# Mutating a nanobody against bacterial PhnL

A lysine set in a glycine-rich loop is the landmark of this site on PhnL, a bacterial ATP-binding protein of the phosphonate transport family. All structures and binding outcomes described here were computed rather than measured.

Target sequence: MYRLRVENLSKTFVLHHQHGIRLPVLANASLEVESGECVVLHGHSGSGKSTLLRSLYANYLPDQGHIWVKHNDEWLDIVQAPARDVLAVRRQTIGWVSQFLRVIPRISALEVVMQPLLDLGVSRDVCEDKASMLLTRLNVPERLWNLAPSTFSGGEQQRVNIARGFIVDYPILLLDEPTASLDAKNSAAVVDLILEAKARGAAVVGIFHDESVRNQVADRLHNMATVEAKNDH

Starting nanobody: EVQLVESGGGLVQPGGSLTLSCAASGSIYNFNIMAWYRQAPGKKRELVAGITIDGITVYADSVKGRFTISRDNAKNSVYLQMNSLRAEDTAVYYCAVAEPGSEELGHWGQGTLVTVSS

Modelled complex:
Amino acid sequence: MYRLRVENLSKTFVLHHQHGIRLPVLANASLEVESGECVVLHGHSGSGKSTLLRSLYANYLPDQGHIWVKHNDEWLDIVQAPARDVLAVRRQTIGWVSQFLRVIPRISALEVVMQPLLDLGVSRDVCEDKASMLLTRLNVPERLWNLAPSTFSGGEQQRVNIARGFIVDYPILLLDEPTASLDAKNSAAVVDLILEAKARGAAVVGIFHDESVRNQVADRLHNMATVEAKNDH
Amino acid sequence: EVQLVESGGGLVQPGGSLTLSCAASGSIYNFNIMAWYRQAPGKKRELVAGITIDGITVYADSVKGRFTISRDNAKNSVYLQMNSLRAEDTAVYYCAVAEPGSEELGHWGQGTLVTVSS
Repeated sequence: MYRLRVENLSKTFVLHHQHGIRLPVLANASLEVESGECVVLHGHSGSGKSTLLRSLYANYLPDQGHIWVKHNDEWLDIVQAPARDVLAVRRQTIGWVSQFLRVIPRISALEVVMQPLLDLGVSRDVCEDKASMLLTRLNVPERLWNLAPSTFSGGEQQRVNIARGFIVDYPILLLDEPTASLDAKNSAAVVDLILEAKARGAAVVGIFHDESVRNQVADRLHNMATVEAKNDH
Repeated sequence: EVQLVESGGGLVQPGGSLTLSCAASGSIYNFNIMAWYRQAPGKKRELVAGITIDGITVYADSVKGRFTISRDNAKNSVYLQMNSLRAEDTAVYYCAVAEPGSEELGHWGQGTLVTVSS
């Protein structure tokens, strides 16, 4: 059963300052991801992996193509969907874990992790229990839970970021190098979370440069097509 | 809340090399596009080089083969390696970035002066 279907997606960035310089990044990208499947985007630097992944989270409006997301048991094209529907998809259907935590001053690690589940209207007690369990599994010392992550190491910040990304059982999960700053022990904890999400039926799309992590989570590699440069004229 | 700080400018003889650096500070990471622009006295500001989050690059024709743009996302930084410098490369060089999800260069640094003089 598919949860995500990308059809002929194309994107060119246009730098409008002064001259309208064109940077083609995706040409006719297509991808389908099934429930419980982890697909890893594969290709050289410049192949558009990050742009494709971010398009799936509706960060970019593509020039052409469609992105069909299974949302509340119905297919929704997030390329054409109104902003209200895209926000609903981000709240309950698609989770995003970037390589870096966006730090918000004066917000504790515990509050950072709880926020996505609180936004769904889940009681604070339940959110605290789930957030505490995730922080424990990700080896974040309890002494840090009530501190703002701005004072943490990069690895600690990333483990808070991962906990935030896994507190909601998203049907679709987008992972942008989530273990890049982690040691082997902490990477193994993240691998376990990914495998559990797959077992619950999540469709996972990820970028993983670490071959060991990739081999443990990936069901297949999606090879990115090469995009021609437009400034050769 | 993004602050861009350029460094590495200076005086260099024709044929010489310089490396410009630009570090972004603040709460925003993984910029969609990072770029170098320059402005010579009496001229309009022009693109020198740009690089996307995916590593796709573009160069002005006048610098192709001599300049190389690169970025280090972990350090939130962009670099310009300038080789085989010429007098016409003399300019103030500016770092500019587009936030994630944007194609507009909304943040600019204060600039660093590069002077190529015999």

Residues are numbered sequentially along each chain, not by an antibody scheme, and the landmark lysine is target K49. Each trial mutated the working design, the best one so far, and was compared with it. Mutations always refer to the nanobody.

Trial 1. With D54T + V58N + S102F, predicted binding went down sharply. In CDR2, D54 had hydrogen-bonded to the backbone of target K49, S50 and T51, and V58 had rested against target I21 and L23. S102 in CDR3 had only grazed target Y60. The variant could not be placed reliably, and no single mutation could be blamed. All three were dropped.

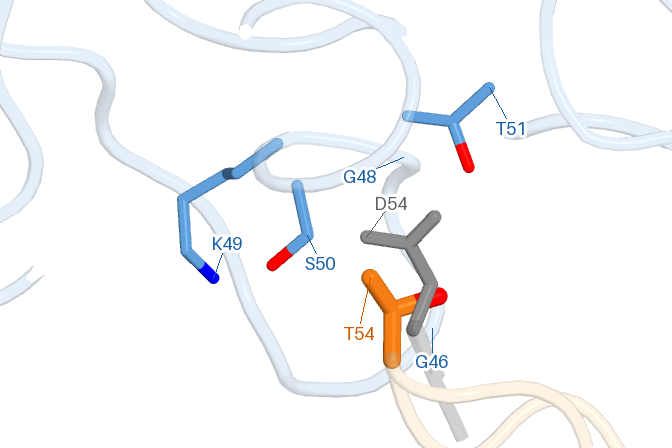
D54T overlaid on the earlier pose, with the old side chain gray, the new one orange and target G46, G48, K49, S50 and T51 blue. Each close-up shows one of several predicted models, with close polar atoms joined by dashes; a bond that most other predictions lack is treated as absent in the text.

Trial 2. When N32Q was introduced into CDR1, modelled binding improved. Glutamine kept the packing against target F13 and Y60 and the hydrogen bond to Y60, while adding bonds to target T51 and R54. Its extra methylene probably brought the amide within reach of these partners. The backbone of binder G101 also gained a bond to target Y60. N32Q entered the working design.

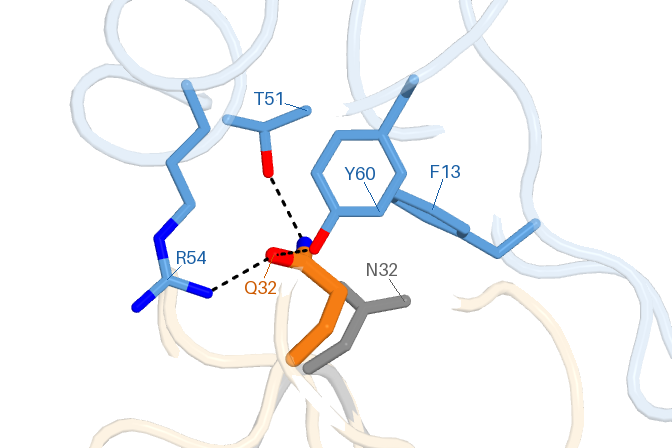
N32Q beside target F13, T51, R54 and Y60.

Trial 3. Taken on its own, D54P appeared to disfavor predicted binding strongly, and it was discarded. No dependable pose remained. The aspartate's carboxylate had likely acted as a phosphate mimic among the backbone amides of target K49, S50 and T51. Proline has no such group and also constrains the binder's backbone, which had bonded to target G46.

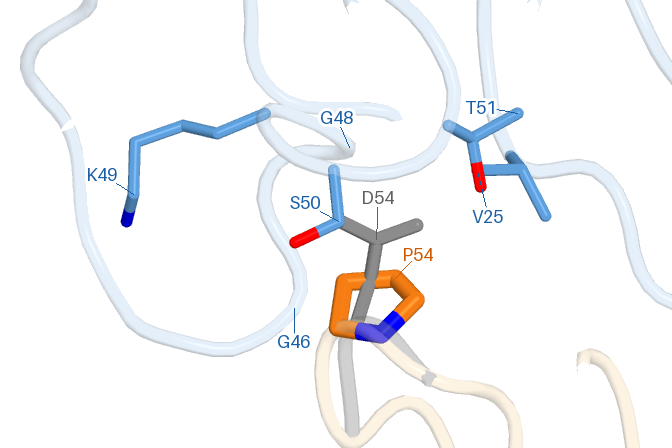
D54P overlaid on the earlier pose, near target G46, K49, S50 and T51.

Trial 4. The L105F change in CDR3 hurt computed binding. Leucine had leaned on target L15, and phenylalanine reached target H17 as well, but binder G101 lost its bond to target Y60. The larger ring may have shifted CDR3, costing more than the added contact returned. Leucine stayed.

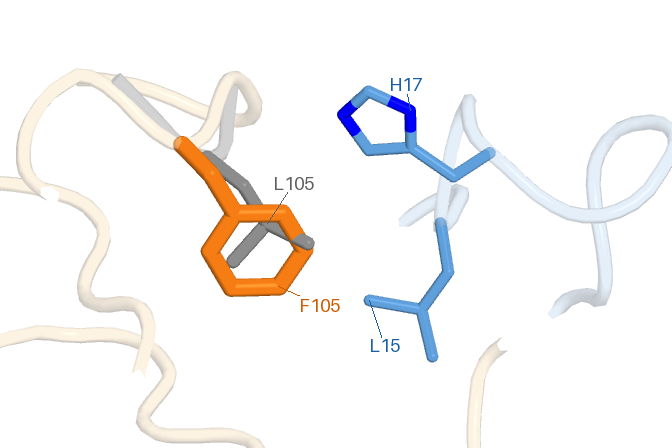
L105F beside target L15 and H17.

Trial 5. Introduced into CDR2, T52R gave a predicted affinity that was severely compromised. Threonine had sat against target L23, whereas the variant found no convincing placement. A long, charged side chain probably fitted poorly against this nonpolar surface, and the mutation was dropped.

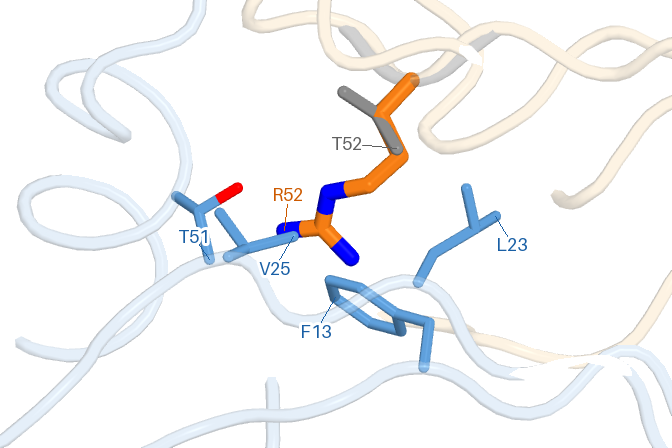
T52R overlaid on the earlier pose, near target F13, L23, V25 and T51.

Trial 6. In the I33D variant, modelled recognition of the target was far poorer than in the working design. This CDR1 isoleucine had packed against target F13 and L15, and with aspartate the pose became uncertain. Burying a charge against hydrophobic side chains was the likely penalty. The working design was unchanged.

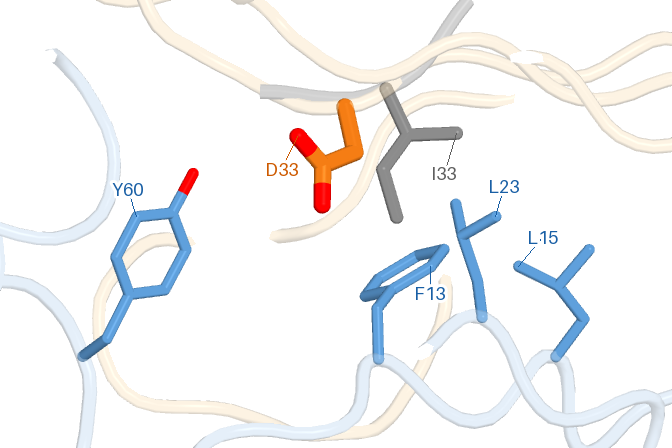
I33D among target F13, L15, L23 and Y60.

Trial 7. With I33L + T52S, predicted binding went up. Leucine preserved the hydrophobic contact with target F13 and L15, while the smaller serine only brushed target L23 and V25. Binder Y37, in the framework, traded packing against target H17 for a hydrogen bond to the backbone of target L15. Binder I56 gained contact with target L23, and binder L105 left target L15. The surfaces may have settled together better, though neither mutation could be credited alone. Both were carried forward.

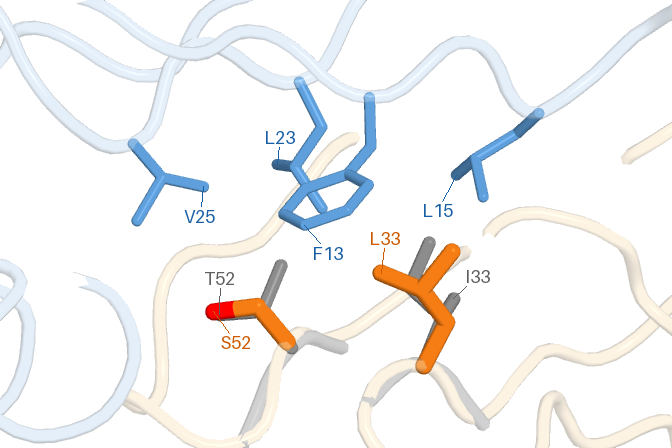
I33L + T52S beside target F13, L15, L23 and V25.

Trial 8. When N30I + T57V was introduced, computed binding weakened. Local contacts did not explain this: position 30 in CDR1 still met target R54 and F100, and position 57 in CDR2 still skimmed target L23. Elsewhere, binder I28 gained packing against target L101, but binder Y29 left target F100, and binder Y37 and G101 lost their hydrogen bonds to the target. The pair was set aside.

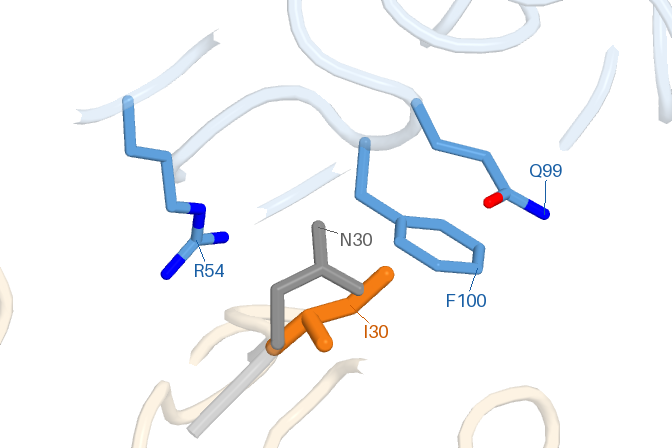
N30I beside target R54, Q99 and F100.

Trial 9. On its own, E103W in CDR3 appeared to disfavor modelled binding heavily. Glutamate had formed a salt bridge with target K11 while lying against target F13 and Y60. Tryptophan touched all three, plus target V25, but could not pair charges. Hydrogen bonds from binder Q32, Y37 and G101 also disappeared. Broader packing seemingly could not replace these polar links, so glutamate stayed.

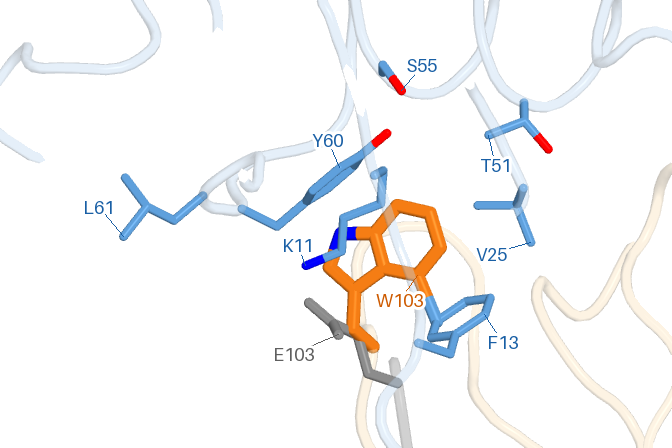
E103W among target K11, F13, V25 and Y60.

Trial 10. The E99D change in CDR3 hurt predicted binding and was not kept. Glutamate had lightly touched target Y60 and R102, while the shorter aspartate made no consistent contact. Weaker attraction to that arginine was possible, but such faint contacts explained little.

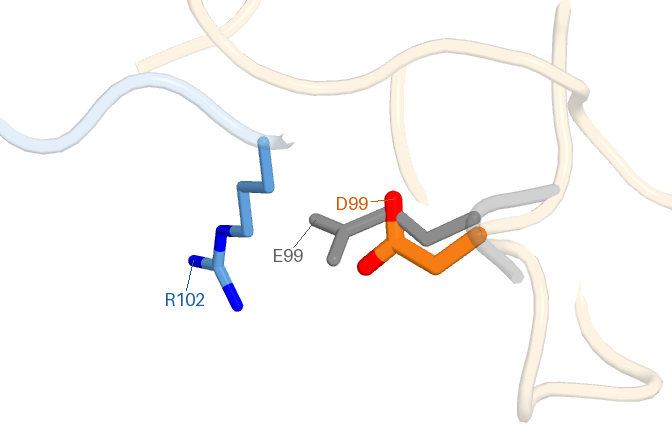
E99D shown with target R102.

Trial 11. Introduced together, S27G + I53V + V58I gave an expected affinity that was much reduced. Glycine in CDR1 gave up a marginal contact with target V103. In CDR2, V53 kept target R54 but lost target S50, and I58 retained target I21 and L23. Binder Q32 lost its bonds to target T51 and R54, as did binder G101 to target Y60. This thinner network may explain the fall, although the responsible mutation was not isolated. None was retained.

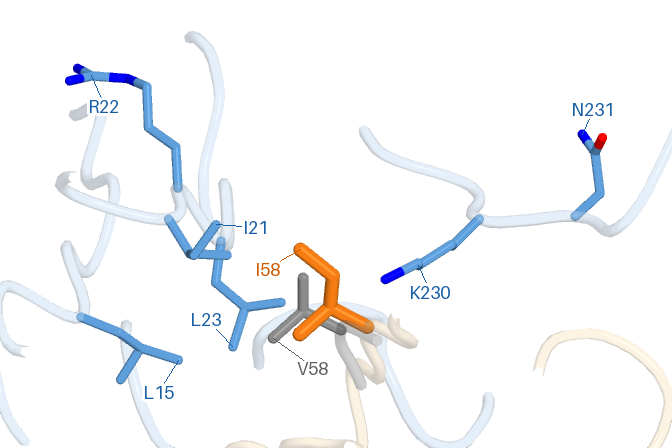
V58I near target L15, I21, R22 and L23.

Trial 12. In the Y29L + D54N variant, predicted recognition was far poorer than in the working design, and the pair was rejected. No trustworthy pose emerged. Y29 in CDR1 had packed against target F100, and D54 had engaged the loop around target K49. Asparagine keeps aspartate's shape without its charge, so the result fitted the phosphate-mimic idea, but losing the aromatic ring could also have mattered.

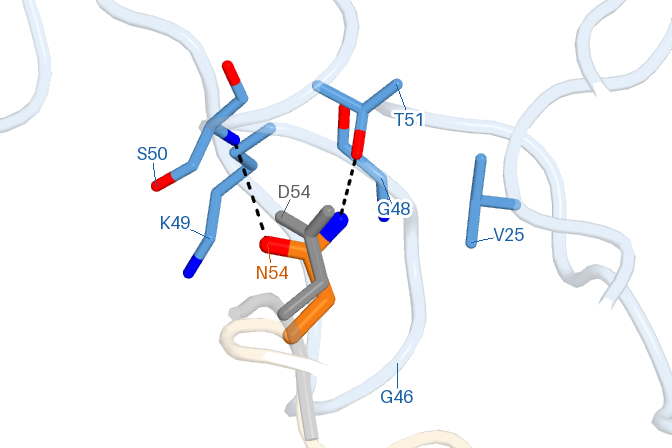
D54N overlaid on the earlier pose, near target G46, K49, S50 and T51.

Trial 13. With I56M in CDR2, computed binding went down. Methionine kept target L23 but exchanged target V25 and G46 for V227. Branched isoleucine probably filled the space beside the glycine-rich loop better than a flexible chain, and it remained in place.

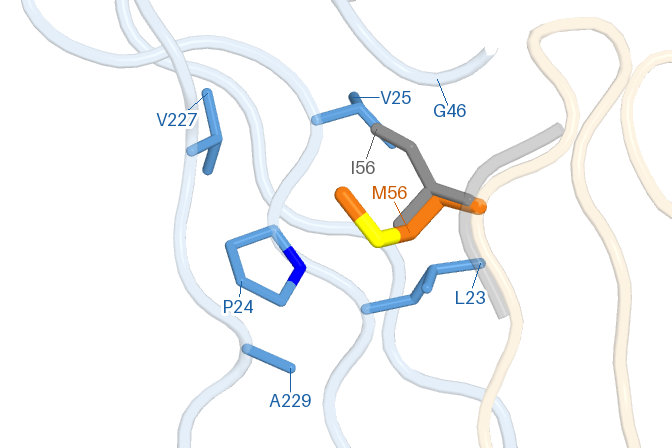
I56M among target L23, V25, G46 and V227.

Trial 14. When V58A + P100D + S102R was introduced, modelled binding improved. In CDR3, proline had scarcely reached target R54 and Y60, whereas aspartate formed a salt bridge with R54 and hydrogen bonds to target N59 and Y60. Binder A58 kept target L23 but lost I21, and binder R102, like the serine before it, only grazed target Y60. Binder N30 and Q32 gave up their bonds to target R54. At target L15, binder Y37 lost its bond and binder L105 regained contact. The new charge pair was a plausible source of the gain, but P100D was never tested alone. All three were kept.

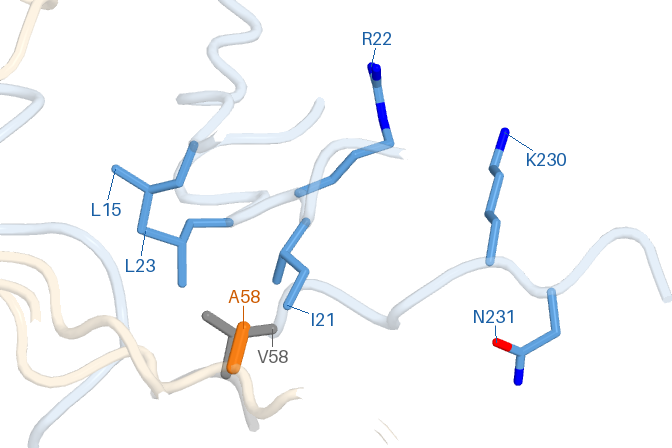
V58A near target L15, I21, R22 and L23.

The best design overall carried N32Q + I33L + T52S + V58A + P100D + S102R. Its predicted binding was far better than that of the starting nanobody, with moderate confidence in the modelled interface.

Final sequence: EVQLVESGGGLVQPGGSLTLSCAASGSIYNFQLMAWYRQAPGKKRELVAGISIDGITAYADSVKGRFTISRDNAKNSVYLQMNSLRAEDTAVYYCAVAEDGREELGHWGQGTLVTVSS

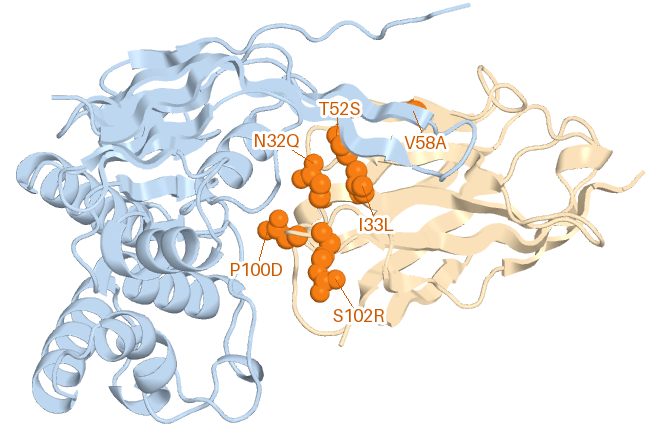
The final complex, with the target pale blue, the binder pale orange and the side chains that differ from the start as orange spheres.

Against this target, the predictions favored acidic binder residues with well-placed partners: D54 in the loop around target K49, E103 opposite target K11 and, less certainly, D100 opposite target R54. They preferred glutamine at binder position 32, linking target T51 and Y60, and glutamate over aspartate at position 99. Nonpolar contacts were served by aliphatic side chains, with binder L33 on target F13, I56 on target L23 and V25, and L105 on target L15, alongside a small residue at binder position 52. In the binder, the predictions argued against replacing D54, putting charge at 33 or 52, lengthening 56 to methionine, or adding aromatic bulk at 103 or 105, even when it touched more of the target.